The starting design is a helical minibinder of 77 residues that rests its first two helices against a Smr/MutS family protein from Chitinophagaceae. Poses and changes in binding are all computed here, and nothing has been measured.

Target: MAKIKVDLHDIYNNSKAIDNALMQAFEEAIEKKISEVEIIPGKGSGQLKKKVQRFLHLPHIKPLYHRIENDSKNFGRLFVYFKF

Starting design: MEEEFERLEEEVAYKLGFLHLMLMRAMKNAPDAEEVEKALEEGYEKLREYLRKAGPSAYRDALELIDRLKEEFERSQ

Predicted structure:
Amino acid sequence: MAKIKVDLHDIYNNSKAIDNALMQAFEEAIEKKISEVEIIPGKGSGQLKKKVQRFLHLPHIKPLYHRIENDSKNFGRLFVYFKF
Amino acid sequence: MEEEFERLEEEVAYKLGFLHLMLMRAMKNAPDAEEVEKALEEGYEKLREYLRKAGPSAYRDALELIDRLKEEFERSQ
Repeated sequence: MAKIKVDLHDIYNNSKAIDNALMQAFEEAIEKKISEVEIIPGKGSGQLKKKVQRFLHLPHIKPLYHRIENDSKNFGRLFVYFKF
Repeated sequence: MEEEFERLEEEVAYKLGFLHLMLMRAMKNAPDAEEVEKALEEGYEKLREYLRKAGPSAYRDALELIDRLKEEFERSQ
């Protein structure tokens, strides 16, 4: 099963690039019916992780996925699972 | 009736959410992208509220419209 990985650590200070990367990953997952997206916010403050959580809870984004899983032990990675 | 309505609402939320996502990606570099983003978010909530009040036939019509808009948008890309 294919999986999309979104690594945000190189673009953490570019809000537009982060939004585009997240939106692109969601569009690709849905179009190709890829059931898992791994989001890697990187080390540092919790602000990037908060931004990702805000994106995931947007009214137009929330209906698109089935569930989220946090992995606090692995640099705060987030996993988004889709049902097709 | 209530079960059918809930299914239609969920399907509209999904399809409209995806169309919204596609539009946001297409417009992200436009000079007025922030204004467009705000308008889309406000419109998304208002449209869903309106459809909820209008009933199942409005949802079915909306699904057909959303599909057509998505196809036209993809063709223009």

Binder helix 1 makes most of the contact. Its A13, Y14, F18 and L21 cover a largely hydrophobic patch formed by target M23, F26, I30, P63 and L64, while its R25 pairs with target E27. Helix 2 meets the target loop containing P59 and H60. Substitutions are always in the binder, and each variant is built on and compared with the template, the best design so far.

The first variant combines L21->H, M24->I, K28->L and Y44->N. L21 sits against target M23, F26 and E27, M24 grazes M23, and K28 rests on N20. Y44 lies over the target's P59 and H60 and hydrogen bonds to the P59 backbone. The modelled interaction gets much weaker, with no reliable pose from which to read contacts. A polar histidine in the hydrophobic patch and the loss of the ring at 44 are both plausible causes.

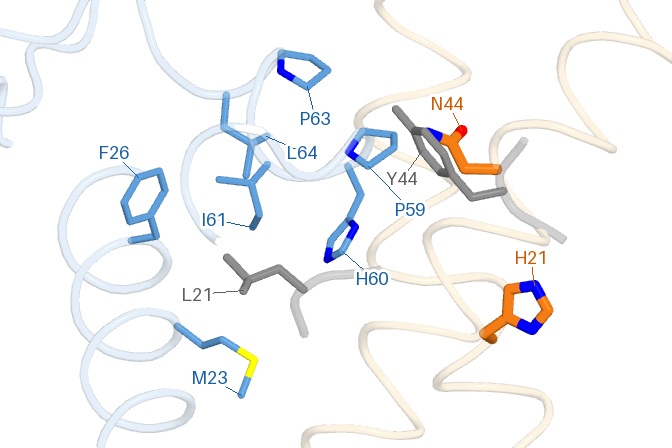
L21->H and Y44->N laid onto the template's pose near target M23, F26, P59 and H60, with old side chains gray, new ones orange and target residues blue. Here and below, any dashes link polar atoms that lie close in one sampled model; the text goes by what most predictions agree on, which may be fewer bonds.

Next come L21->Y, E45->P and R48->L. Besides the leucine in the patch, these replace E45, which contacts target P59, and R48, which only brushes it. This variant is expected to be a far weaker binder, and its placement is again uncertain. Tyrosine may be too bulky for the leucine's site, and proline probably disrupts helix 2.

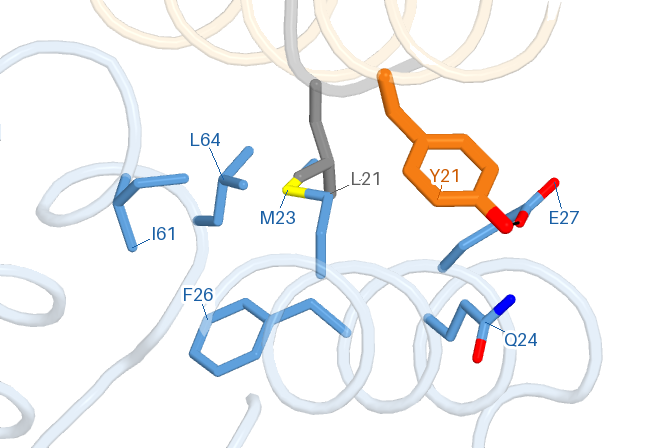
L21->Y beside target M23, F26, E27 and L64.

H20->A and M22->K alter a histidine that leans on target H60 and a methionine that hardly reaches target E27. Predicted binding becomes much stronger, and this is the new template. K22 forms salt bridges with target E27 and E31, while A20 keeps only light contact with H60. Binder F18 also gains contact with E31, and binder M24 with H60. A positive charge facing the acidic side of the target helix is the likeliest explanation, although the smaller residue at 20 may also ease the fit.

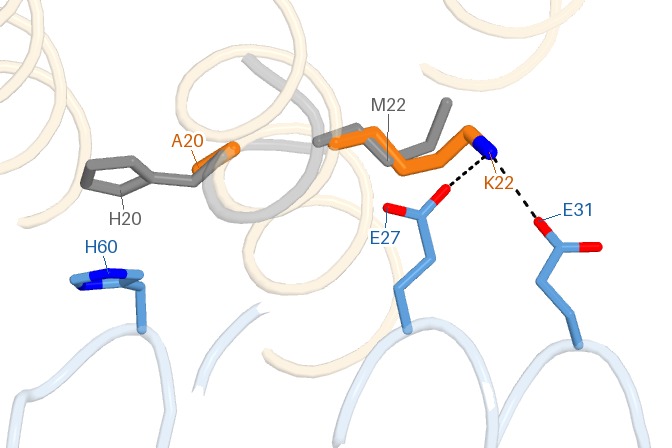
M22->K and H20->A with target E27, E31 and H60.

The following variant carries G17->R, R25->I and Y44->E. G17 just skims target H60 and L64, R25 lies along M23 and Q24 and pairs with E27, and Y44 covers the target loop. The modelled interaction weakens sharply, and no dependable pose emerges. Isoleucine cannot keep the salt bridge, glutamate lacks the ring, and arginine may not fit where glycine stood.

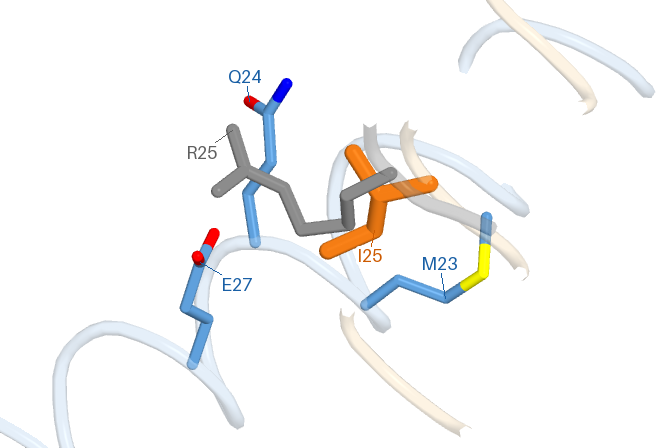
R25->I next to target M23, Q24 and E27.

Y14->H, F18->Y, K28->R and E41->K go in together. In the template, Y14 contacts target L64, F18 lies across E27, I30 and E31, K28 is loosely near K16 and N20, and E41 touches H60. The result is expected to be a weaker binder. Yet Y18 gains a hydrogen bond to target E31, R28 gains one to N20, K41 reaches L58 as well as H60, and H14 stays on L64. Binder R25 does lose its packing against E27. Perhaps the exposed hydrogen bonds fail to pay for more polar rings on a hydrophobic surface.

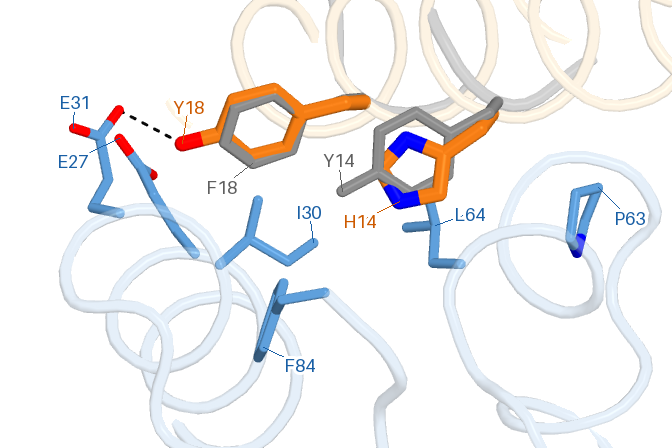
F18->Y and Y14->H near target E27, I30, E31 and L64.

Another set is Y14->F, M24->E, E41->A and L47->I. Y14 is on target L64, M24 and E41 both meet H60, and L47 has no lasting contact. The modelled interaction gets stronger, so all four carry forward. F14 now spans target I30 and L64, E24 rests on M23 and hydrogen bonds to H60, and A41 touches P59, while I47 stays out of contact. Binder L21 extends to L64, and binder E37 pairs with target R54, though it also nears the like-charged D19. Y44 loses its backbone hydrogen bond. Fuller hydrophobic packing and the new polar partners probably outweigh these costs, but no single substitution can take the credit.

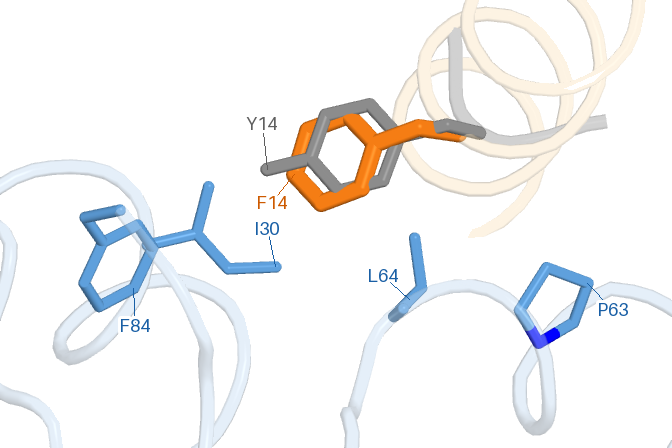
Y14->F with target I30, P63, L64 and F84.

K28->S and E45->R replace a lysine that now makes a backbone hydrogen bond with target K16 and rests on N20, and the glutamate beside P59. Predicted binding is essentially unchanged, and the template stays. S28 only grazes target K16, N20 and M23, and R45 makes no persistent contact, suggesting that these edge contacts contribute little.

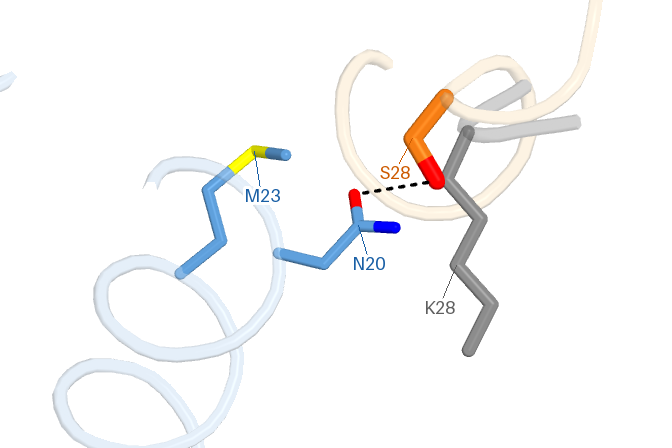
K28->S near target N20 and M23.

Then come G17->M, L40->T, A41->R and Y44->Q. G17 lightly touches target H60 and L64, L40 brushes H60, A41 meets P59, and Y44 covers P59, H60 and P63. A much weaker binder is expected, with no trustworthy pose. As before, a long side chain at 17 coincides with losing the ring at 44, so crowding and lost packing cannot be told apart.

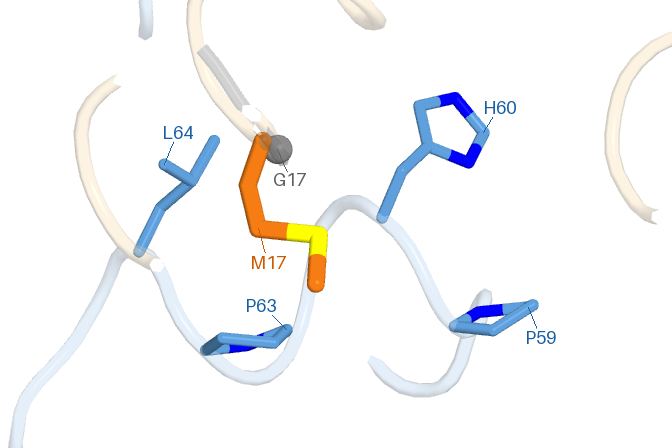
G17->M beside target P59, H60, P63 and L64.

M1->S, A30->S and Y44->H change the free N-terminus, an alanine at the fringe of target K16, and the tyrosine over the target loop. This variant is expected to be a stronger binder and becomes the template. H44 still lies on target P59 and H60, gives up P63, and restores the hydrogen bond to the P59 backbone. Neither serine adds a contact. The histidine is therefore the likely contributor, plausibly because its smaller ring keeps a flat packing face while placing a donor well.

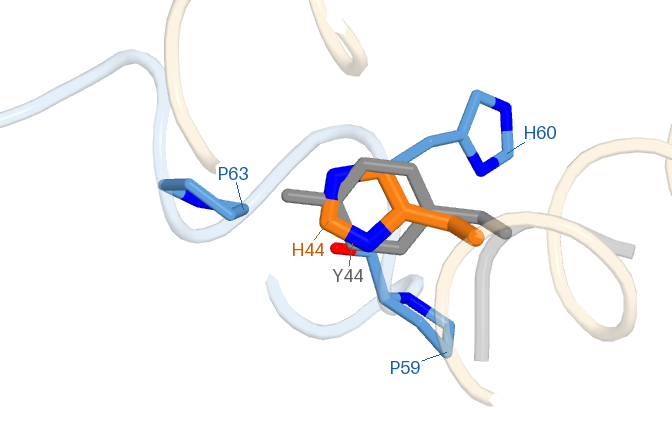
Y44->H against target P59, H60 and P63.

K28->S is next paired with G43->R and D61->E. Only the lysine has steady contacts, with target K16 and N20. The modelled interaction is about as strong as before, and nothing is carried forward. S28 hydrogen bonds to N20 and binder L40 settles against H60, while R43 and E61 stay clear. The small changes may simply offset one another.

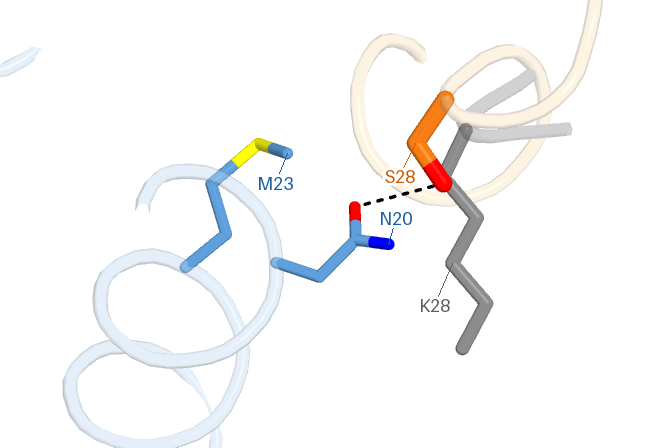
K28->S with target N20 and M23.

K46->S in helix 2 and F73->H in helix 3 replace residues with no regular target contact. Predicted binding gets much weaker. Neither new residue engages the target, and binder E74 merely loses an unfavorable approach to target E31, so the contacts do not explain this. The substitutions may disturb the binder's own fold.

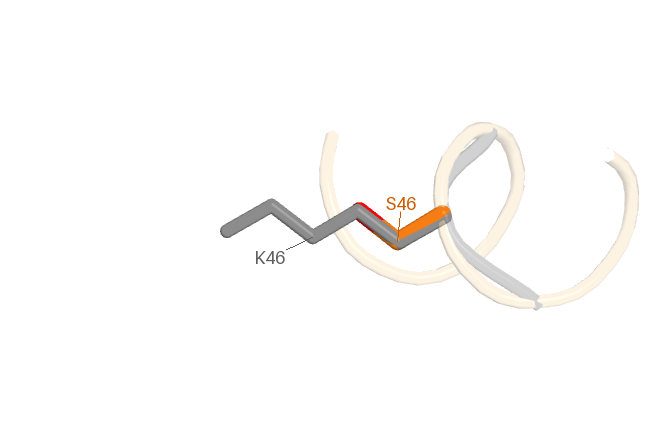
K46->S, with no target residue close enough to draw.

E34->D, E42->N and Y59->F also change binder residues without steady contacts. The modelled interaction hardly moves, leaving the template in place. The replacements stay off the target too, and are presumably mild enough for the scaffold.

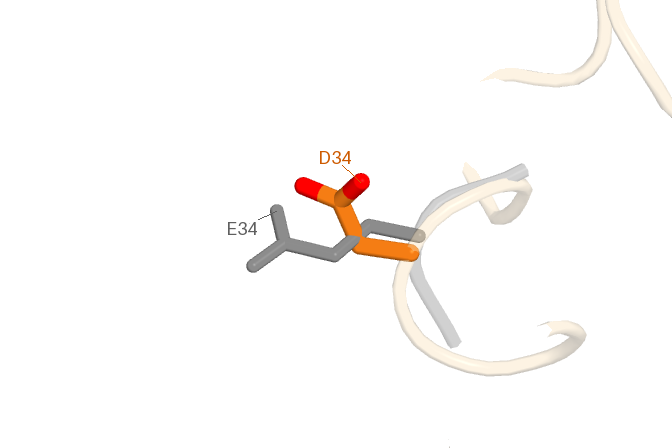
E34->D, with no target residue in drawing range.

A further variant brings F14->Y, K22->R, E24->M and K28->M. F14 spans target I30 and L64, K22 pairs with E27 and E31, E24 meets M23 and H60, and K28 meets K16 and N20. It is expected to be a far weaker binder. R22 keeps the salt bridges and M28 lies on target D19, N20 and M23, but Y14 loses I30 and M24 loses the hydrogen bond to H60. Binder F18 also comes off E31, and L21 off L64. The reversions at 14 and 24 are the likeliest causes, since they undo contacts gained earlier.

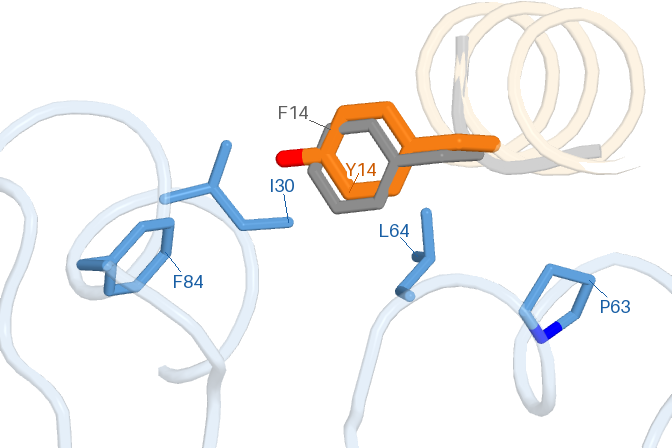
F14->Y near target I30, P63, L64 and F84.

With K28->S, E45->A and Y59->F, the contacts at stake are the lysine's with target K16 and N20 and the glutamate's with P59. Binder Y59 has none. Predicted strength stays roughly level, so the template is retained. S28 skims target N20 and M23, A45 skims P59, and F59 remains apart, which again suggests that 28 and 45 are peripheral.

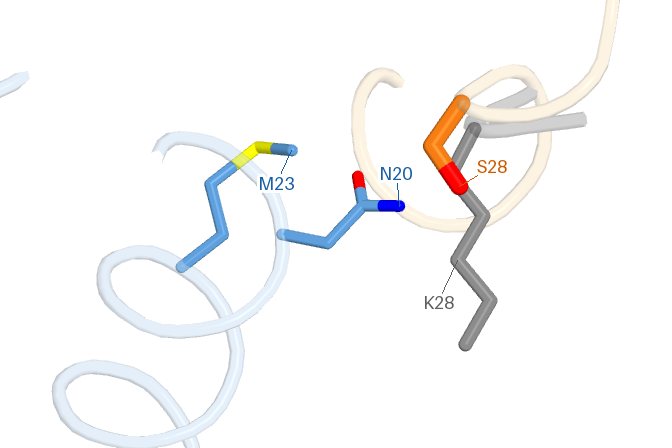
K28->S alongside target N20 and M23.

K53->R and L65->I swap residues that lie off the interface. The variant is expected to bind about as well as the template, which stands. Neither gains a contact, and both preserve the original chemistry.

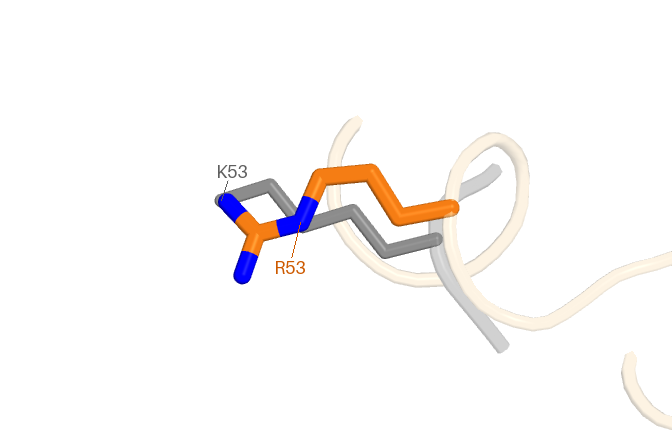
K53->R, with no target residue near enough to show.

F14->Y returns with F18->H, E24->P and E74->D. Between them the phenylalanines cover target E27, I30, E31 and L64, while E24 meets M23 and H60 and E74 sits near the like-charged E31. The modelled interaction becomes far weaker. Y14 keeps only L64, H18 touches I30 and hydrogen bonds to E27, and P24 and D74 lose contact. Binder R25 loses its salt bridge, and K28 lets go of K16 and N20. Proline probably distorts helix 1, and the more polar rings likely add to the loss.

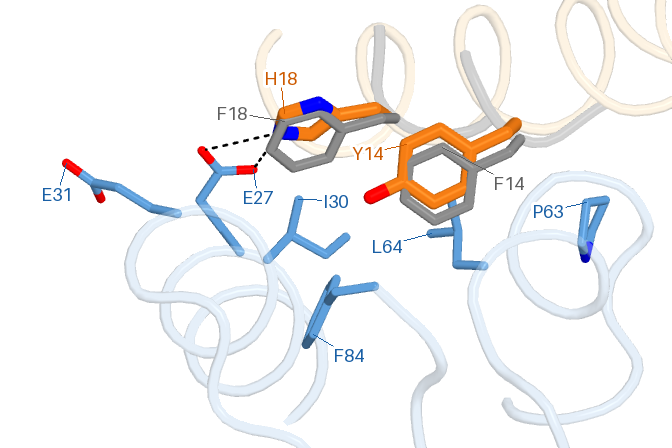
F18->H and F14->Y with target E27, I30, E31 and L64.

The best design overall is the variant that introduced H44. It carries M1->S, Y14->F, H20->A, M22->K, M24->E, A30->S, E41->A, Y44->H and L47->I. Its modelled interface is confident, and it is expected to be a much stronger binder than the starting design.

Final design: SEEEFERLEEEVAFKLGFLALKLERAMKNSPDAEEVEKALAEGHEKIREYLRKAGPSAYRDALELIDRLKEEFERSQ

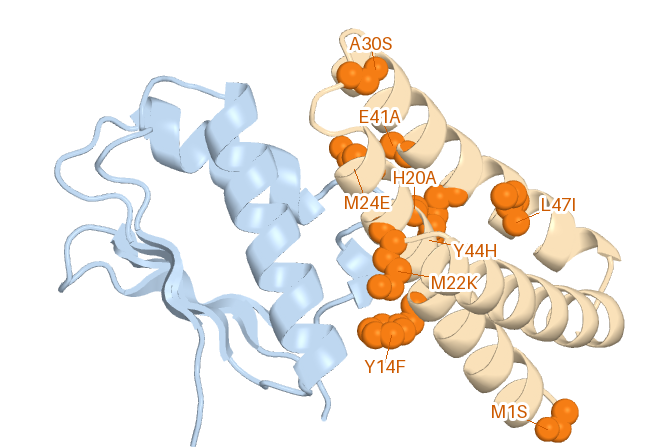
The whole final complex, with the target pale blue, the binder pale orange and side chains that differ from the start as orange spheres.

For this target, the predictions favor a hydrophobic face on helix 1, with phenylalanines at 14 and 18 over target I30 and leucine at 21 against M23, F26 and L64. Beside it they favor positive side chains at 22 and 25, facing the target's E27 and E31. Around the target's P59 and H60, they favor small residues at 17, 20 and 41, glutamate at 24, and a hydrogen-bonding ring at 44, preferably histidine. Binder positions 28 and 45 appear more forgiving.

Because substitutions came in groups, each of these preferences is an inference. On that basis, the predictions argue against more polar rings at 14, 18 and 21, long side chains at 17, non-aromatic residues at 44, and proline within the contacting helices. They also call for care with non-conservative changes away from the interface, such as those at 46 and 73.